Student: The target is a DUF6933 domain-containing protein from Sedimentisphaerales.

Target sequence: MFILHCTKKAQDRLKVKPADALSEPTTRFGNWYCNEFTASRRKYMIFVNERTLLPIVISVKGLKTSRDILELFKQRLFKAFLLLQLPEERFMPELMEMDEVVFAKTSNRSIIGSMNDIIAQTKFSSDYHGIDVDSPAMFETLSQIPLKANGYKRSTELVAELLRP

Starting minibinder sequence: EEEVIIKEILEYFKSVREVLKELVDEEEDDDEEGEEVKKEDKNYKRQEKIFKEILEESKDVDEAMELLSGLPSGGLIQALYLLKI

Predicted structure:
Amino acid sequence: MFILHCTKKAQDRLKVKPADALSEPTTRFGNWYCNEFTASRRKYMIFVNERTLLPIVISVKGLKTSRDILELFKQRLFKAFLLLQLPEERFMPELMEMDEVVFAKTSNRSIIGSMNDIIAQTKFSSDYHGIDVDSPAMFETLSQIPLKANGYKRSTELVAELLRP
Amino acid sequence: EEEVIIKEILEYFKSVREVLKELVDEEEDDDEEGEEVKKEDKNYKRQEKIFKEILEESKDVDEAMELLSGLPSGGLIQALYLLKI
Repeated sequence: MFILHCTKKAQDRLKVKPADALSEPTTRFGNWYCNEFTASRRKYMIFVNERTLLPIVISVKGLKTSRDILELFKQRLFKAFLLLQLPEERFMPELMEMDEVVFAKTSNRSIIGSMNDIIAQTKFSSDYHGIDVDSPAMFETLSQIPLKANGYKRSTELVAELLRP
Repeated sequence: EEEVIIKEILEYFKSVREVLKELVDEEEDDDEEGEEVKKEDKNYKRQEKIFKEILEESKDVDEAMELLSGLPSGGLIQALYLLKI
């Protein structure tokens, strides 16, 4: 079970209401934050992990339900772990534990700020380097940004630490 | 060559600040998110101001780059990374 903290725009996109009370997440990644943004006249969602600031960006074009959006998010997280060259035995138990989601309102202002920075950096990098917003190349760029909330560590380093046996 | 790099760093700050201003307009229905976006914009504005002041006080580009490398500036570190400098 993981917790997904949704902005009001994300709640509207996902057609969900935040829970009144929260249990502790059972996953190592725990809490994720998400928002919707527009780039090049297309709608995207970004998902940012609270512990690692790992960002996953997906296109929501043609996705009608929260189930479809979350399934694509988990598929992209699987691909992200492969791009980071993590062995399947390290990350597959984590993904299987993400079978249940609890929706929550946003509460951590530092993560909100980091997510907004990443959105702006994504749009800049897409225009400057000519790379697609939801591409593997963009993921590799975003996952290695030295972020203030991490003490200028890279999200890739923190993901590897979190998934150690 | 160094003049091009300085120009690109300034363009990075301007670009990020413009995106953050657009996000304020998109977050009109969520005052908490709107306030966090405004804080990020002010931070980039402050870092841009510091960067410009170093450029004005420096005799040449080499001195400017030496001074910039000594700053604990998060936005500049991120700019150099994203520009692939």

Every structure and binding outcome here comes from a computer prediction, and none is measured.

The first trial is E36D. The binder's Glu36, in helix 2, forms a salt bridge with the target's Arg109 and rests against Arg109 and Ile112. What happens when it is shortened?

Tutor: Predicted affinity is essentially unchanged, so the starting design remains the running best. Asp36 keeps the salt bridge and both packing contacts. Either acid seems long enough to reach the arginine.

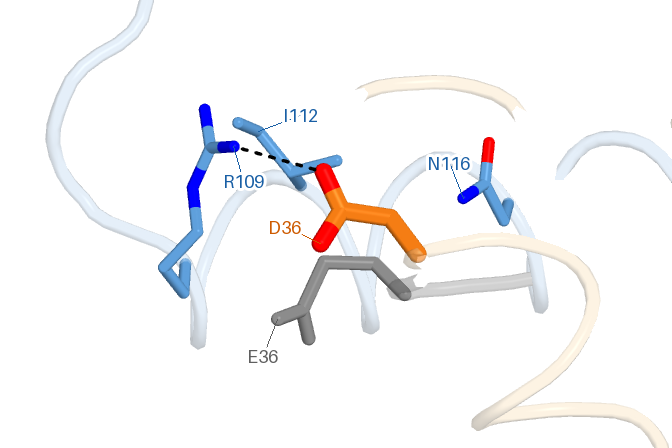
E36D beside the target's Arg109, Ile112 and Asn116, with the old side chain gray, the new one orange and target residues blue. Each close-up shows one of several predicted models, with close polar atoms joined by dashes; a bond that most other predictions lack is treated as absent in the text.

Student: What about E26F? The binder's Glu26, in helix 1, pairs with the target's Lys9.

Tutor: Predicted affinity decreases sharply, and the swap is dropped. The variant has no reliable placement on the target, so there are no new contacts to read. A bulky, oily ring may be a poor match for this polar spot.

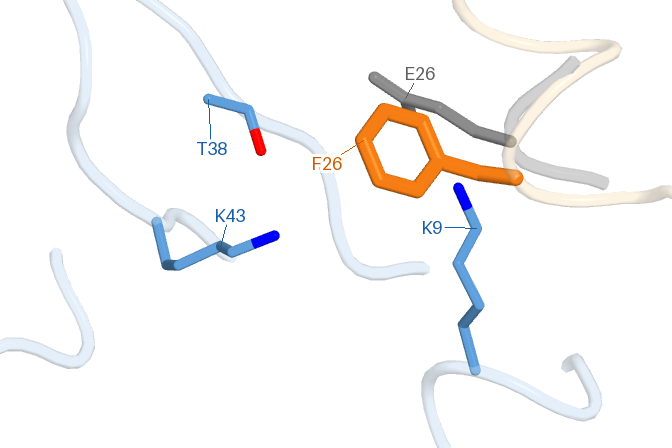
E26F with the target's Lys9, Thr38 and Lys43.

Student: In V19D, the residue replaced is the binder's Val19, which lies in helix 1 against the target's Ala120 and Lys123. How does an acid do there?

Tutor: It brings a large decrease in predicted affinity and is discarded. No dependable binding arrangement emerges. The nearby lysine might look like a partner, but valine probably fills a nonpolar patch, where a carboxylate would be costly to strip of water.

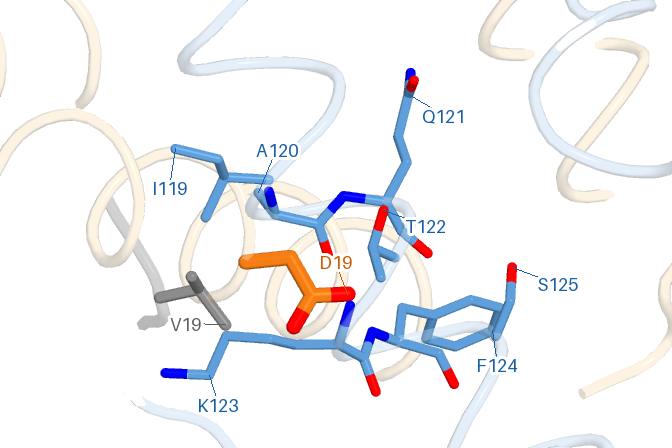
V19D laid onto the earlier design's pose, with the target's Ile119 through Ser125.

Student: Next is A79V. The binder's Ala79, in helix 4, has no lasting contact with the target. What follows?

Tutor: Predicted affinity increases, and this becomes the running best. Val79 makes no lasting contact either. Elsewhere, the binder's Glu26 gains a salt bridge to the target's Lys123, and the backbone of binder Ser73 hydrogen-bonds to target Tyr152. Some contacts go, including the hydrogen bond from binder Gln78 to target Gln121. Valine may adjust how the binder's helices sit together, but the contacts give no clear explanation.

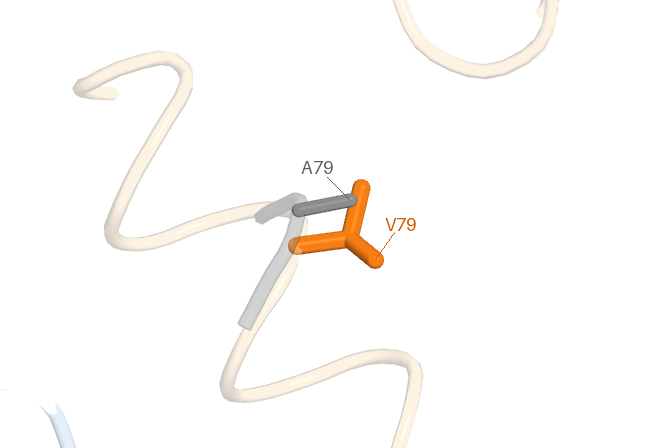
A79V, with no target residue near enough to be drawn.

Student: And Q78N, next door? In the running best, the binder's Gln78 leans on the target's Ile145.

Tutor: The decrease in predicted affinity is steep, so Gln78 stays. The variant cannot be placed with confidence. Asparagine keeps the amide but is one carbon shorter and less suited to helices, so lost reach or a less stable helix 4 could be responsible.

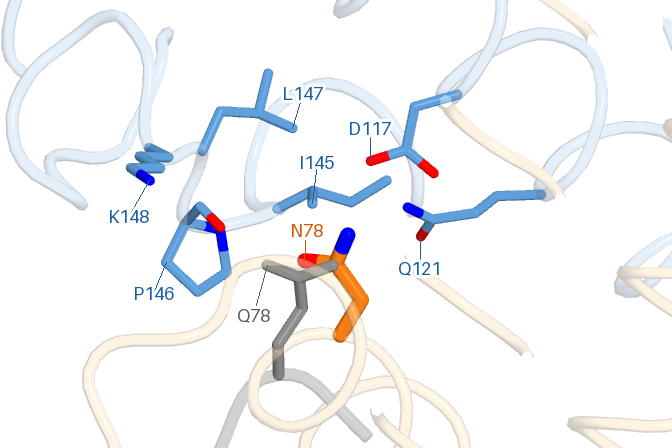
Q78N with the target's Asp117, Gln121 and Ile145 through Lys148.

Student: What does L20R do? The binder's Leu20, in helix 1, sits against the target's Ala120.

Tutor: Predicted affinity decreases greatly, and Leu20 is retained. The prediction settles on no trustworthy complex. Alanine offers a small nonpolar surface, which leucine probably covers better than a long, charged side chain can.

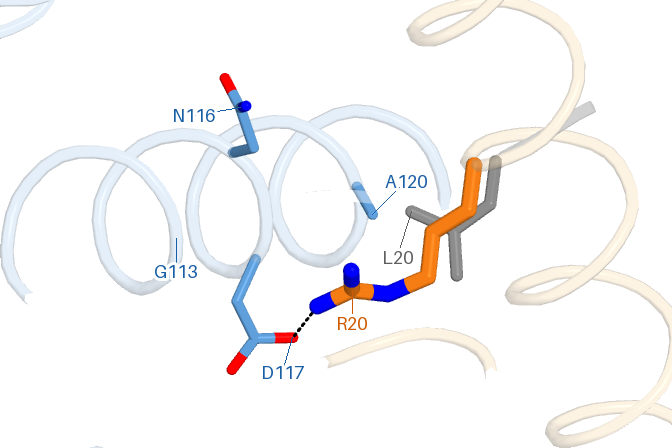
L20R with the target's Gly113, Asn116, Asp117 and Ala120.

Student: Then comes V19I+E36D. The binder's Val19 touches the target's Ala120 and Lys123, while its Glu36 meets target Arg109 and Ile112. How does the pair fare?

Tutor: Predicted affinity increases, and both swaps enter the running best. Ile19 keeps valine's contacts and also reaches the target's Phe124, while Asp36 does what glutamate did. A hydrogen bond to the backbone of target Lys8 passes from binder Asp30 to binder Glu33. Since E36D alone was neutral on the starting design, the extra nonpolar reach of Ile19 is the likelier cause.

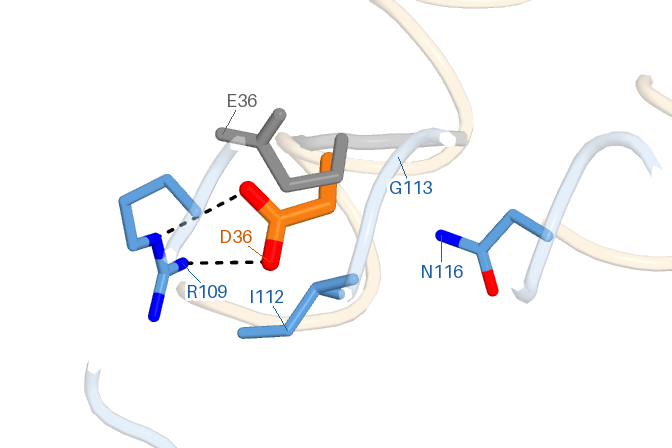
E36D with the target's Arg109, Ile112, Gly113 and Asn116.

Student: E32K+E40D changes helix 2 twice. The binder's Glu32 makes a salt bridge with the target's Arg109, and its Glu40 lies on target Gly113, near the like charge of Asp117. What is the result?

Tutor: There is a large decrease in predicted affinity, and neither swap is kept. Lys32 has no steady hold on the target, Asp40 only grazes Gly113, and the binder's Asp36 loses target Ile112. Facing an arginine with a positive charge is a plausible problem, but shortening position 40 may matter too.

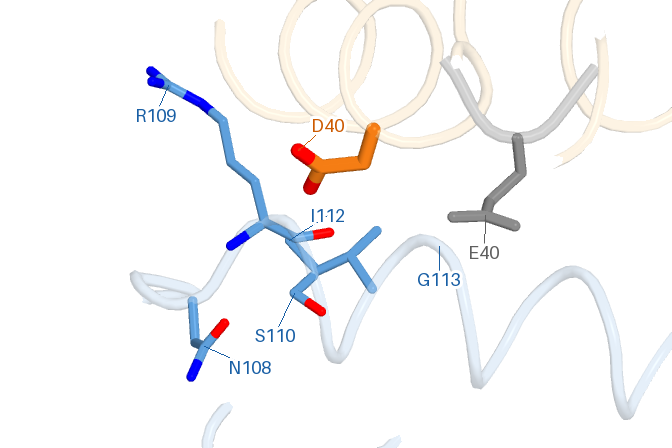
E40D with the old binder laid onto the new pose, showing the target's Asn108, Arg109, Ser110, Ile112 and Gly113.

Student: What about E40K alone? Again the binder's Glu40 starts on the target's Gly113, close to the negative Asp117.

Tutor: Predicted affinity decreases heavily, so Glu40 remains. Lys40 does form a salt bridge with Asp117, hydrogen-bonds to the Gly113 backbone and touches target Asn116. However, the binder's Tyr12, Val16 and Leu20 lose their respective contacts with the target's Gln121, Phe124 and Ala120. The local gain seems to come at the cost of seating helix 1.

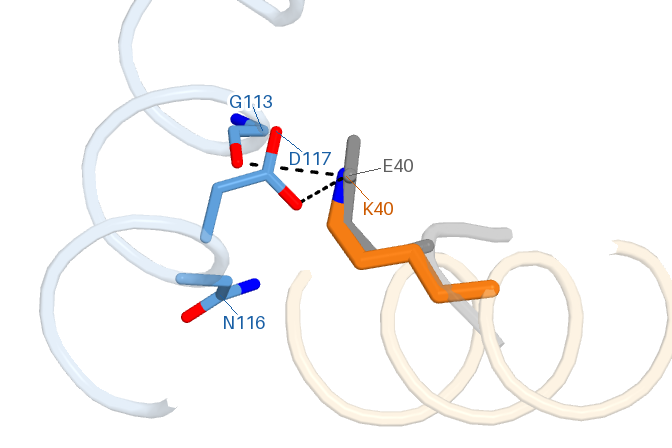
E40K with the target's Gly113, Asn116 and Asp117.

Student: Now V16N+Y81H. The binder's Val16, in helix 1, touches the target's Phe124. Its Tyr81, in helix 4, lies across target Thr141, Gln144, Ile145 and Pro146 and hydrogen-bonds to the Thr141 backbone. How does that go?

Tutor: Predicted affinity decreases by a wide margin, with no credible docked arrangement, and both swaps are set aside. Asparagine puts a polar group against an aromatic ring, and histidine is smaller than tyrosine and lacks its hydroxyl. Either could account for the loss.

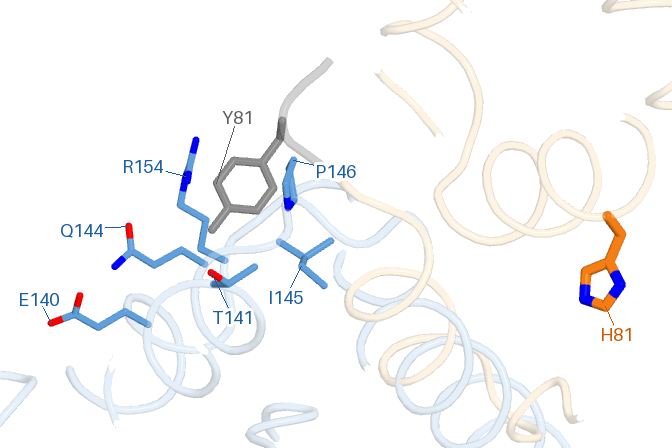
Y81H laid onto the earlier design's pose, with the target's Glu140, Thr141, Gln144, Ile145, Pro146 and Arg154.

Student: The next trial is L23M+E26Q+G75F. In helix 1, the binder's Leu23 touches the target's Ile119, and its Glu26 pairs with target Lys9 and Lys123. Its Gly75, in helix 4, just brushes target Tyr152. What do the three do together?

Tutor: They increase predicted affinity and are all carried into the running best. Met23 spreads over the target's Asn116, Ile119 and Ala120. Gln26 gives up both salt bridges and only skims Lys123, Phe75 makes no steady target contact, and binder Ser73 loses its bond to Tyr152. Broader packing by the flexible methionine is an appealing explanation, though no swap can be credited individually.

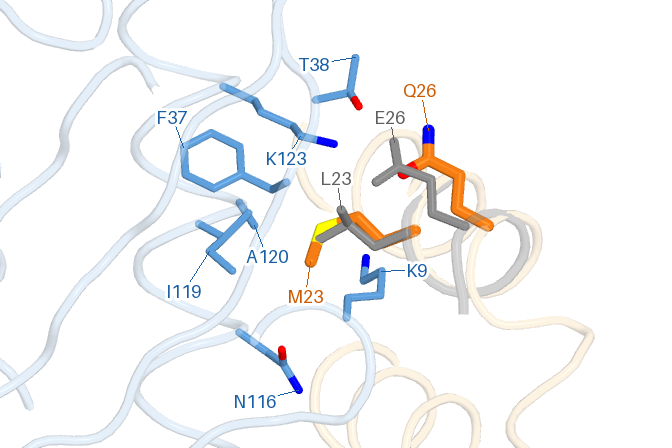
L23M and E26Q with the target's Lys9, Phe37, Thr38, Asn116, Ile119, Ala120 and Lys123.

Student: And E33A? The binder's Glu33, in helix 2, touches the target's Thr7 and hydrogen-bonds to the backbone of its Lys8.

Tutor: Predicted affinity increases, making this the running best. Ala33 has no regular contact with the target. The binder's Glu32 also stops packing on target Arg109, though their salt bridge survives, and binder Val37 leaves target Asn116. These losses do not explain the gain. Alanine may stabilize the helix or ease crowding of charges in this acidic stretch.

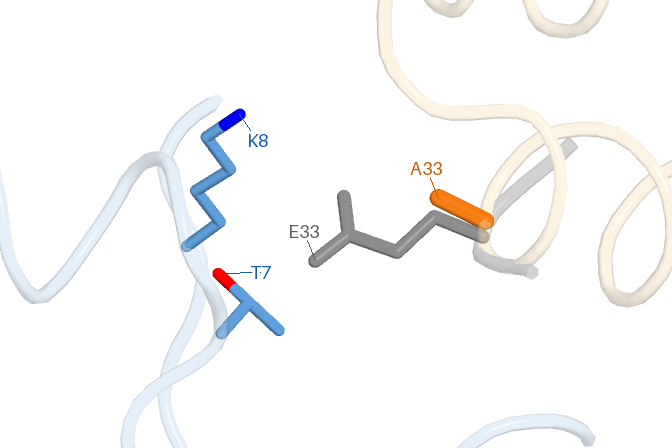
E33A with the target's Thr7 and Lys8.

Student: What happens with Y12I+Q26E? The binder's Tyr12, in helix 1, hydrogen-bonds to the target's Gln121 and rests on its Phe124. Binder Gln26 is in only glancing contact with target Lys123.

Tutor: A large decrease in predicted affinity follows, so the running best stands. Glu26 regains the salt bridge to Lys123. Ile12 still touches Phe124 but cannot make the hydrogen bond, and the binder's Leu82 and Leu83 lose packing on the target's Ile145, Phe124 and Tyr128. Earlier running bests carried Glu26, which makes the loss of tyrosine the stronger suspect, without isolating it.

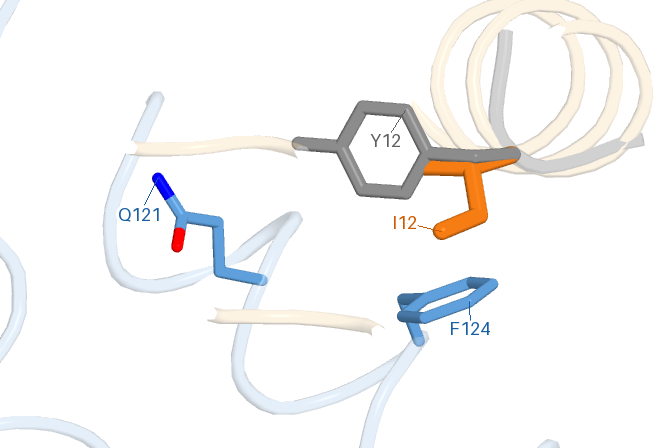
Y12I with the target's Gln121 and Phe124.

Student: L20R comes up again, on the current running best, where the binder's Leu20 still touches the target's Ala120. What is the outcome here?

Tutor: Predicted affinity again decreases sharply, and the swap is left out. This time there are contacts to read: Arg20 stays on Ala120 and forms a salt bridge with the target's Asp117. Meanwhile the binder's Ile77, in helix 4, loses target Pro146 and Tyr152. As with Lys40, pairing with Asp117 accompanies lost packing elsewhere, perhaps because the binder shifts to accommodate the charge.

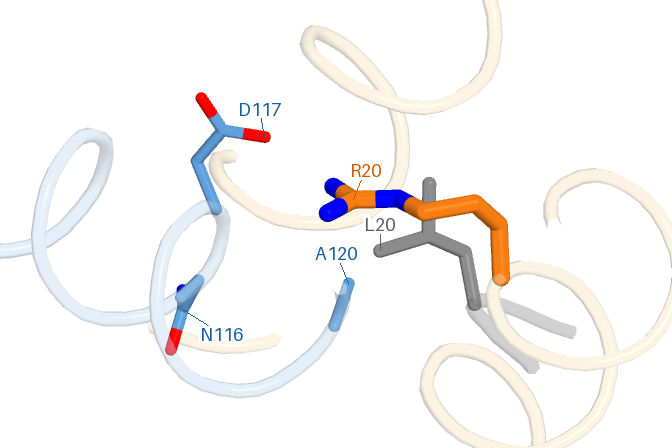
L20R with the target's Asn116, Asp117 and Ala120.

Student: How about M23Q? The binder's Met23 covers the target's Asn116, Ile119 and Ala120.

Tutor: That decreases predicted affinity greatly, so Met23 is kept. Gln23 hydrogen-bonds to the Asn116 backbone and still touches Ile119, but loses Ala120. The binder's Gln26 gains a hydrogen bond to target Lys123, while its Ile77 comes away from target Pro146 and Tyr152. Glutamine is about as long as methionine, so the position probably needs a nonpolar side chain, as leucine and methionine both supply.

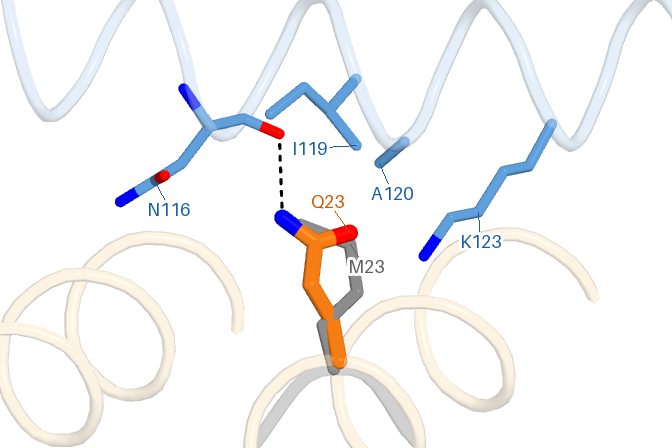
M23Q with the target's Asn116, Ile119, Ala120 and Lys123.

Student: And Y12I+M23Q together? The binder's Tyr12 meets the target's Gln121 and Phe124, and its Met23 meets target Asn116, Ile119 and Ala120.

Tutor: Predicted affinity shows a large decrease, and neither is adopted. Ile12 holds only Phe124, and Gln23 makes just faint contact with its neighbors on the target. In helix 4, the binder's Ile77, Tyr81 and Leu82 each lose a packing partner. M23Q is already damaging alone, so this says little about Y12I itself.

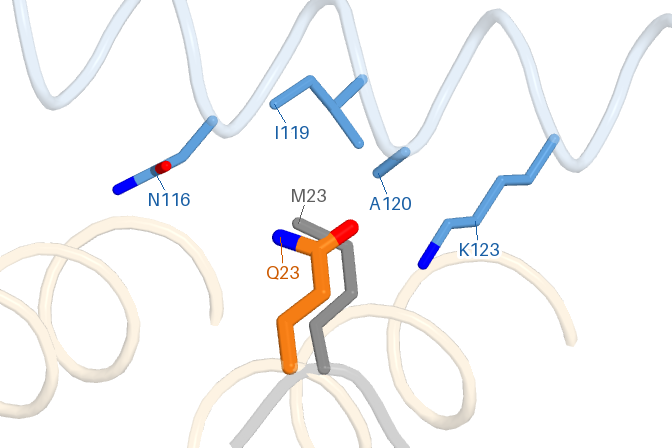
M23Q, in the double variant, with the target's Asn116, Ile119, Ala120 and Lys123.

Student: Which design comes out best overall?

Tutor: The running best after E33A, which carries V19I+L23M+E26Q+E33A+E36D+G75F+A79V. Its predicted affinity is far higher than the starting design's, and its interface is modelled with confidence.

Its sequence is: EEEVIIKEILEYFKSVREILKEMVDQEEDDDEAGEDVKKEDKNYKRQEKIFKEILEESKDVDEAMELLSGLPSGFLIQVLYLLKI

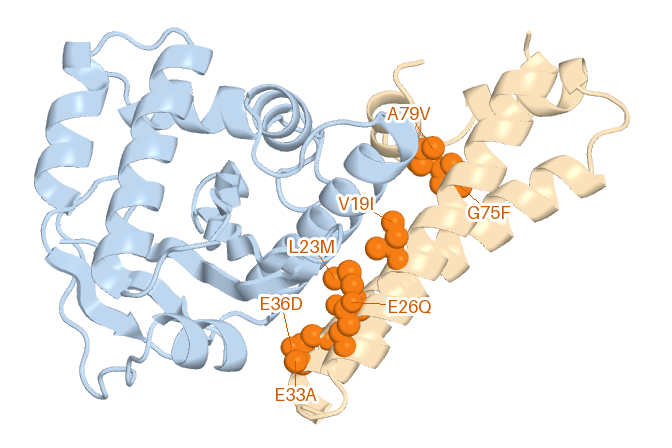
The whole final complex, with the target pale blue, the binder pale orange and side chains that differ from the start as orange spheres.

Student: So what does this target want from a binder?

Tutor: The predictions favor nonpolar side chains along binder helix 1, facing the target's helix from Asn116 to Phe124. Val16, Ile19, Leu20 and Met23 fill that role, and charged or polar swaps at 19, 20 and 23 each sharply decrease predicted affinity. Binder Tyr12 adds a ring against target Phe124 and a hydrogen bond to target Gln121, though it is never changed alone.

In helix 4, the predictions favor glutamine over asparagine at 78, against the target's Ile145. The best design also sets Ile77 and Tyr81 on target Pro146, Leu82 on target Gln121 and Ile145, and Leu83 on target Phe124 and Tyr128. Its acids meet the target's positive charges: Glu27 pairs with Lys9, and Glu32 and Asp36 with Arg109, with either acid serving at 36. Binder Val79 and Ala33 are favored without steady target contact.

The predictions argue against phenylalanine at binder position 26, and against positive charges at 20 or 40, even though those can pair with the target's Asp117. They favor keeping helices 1 and 4 packed on the target over gaining a single salt bridge or hydrogen bond.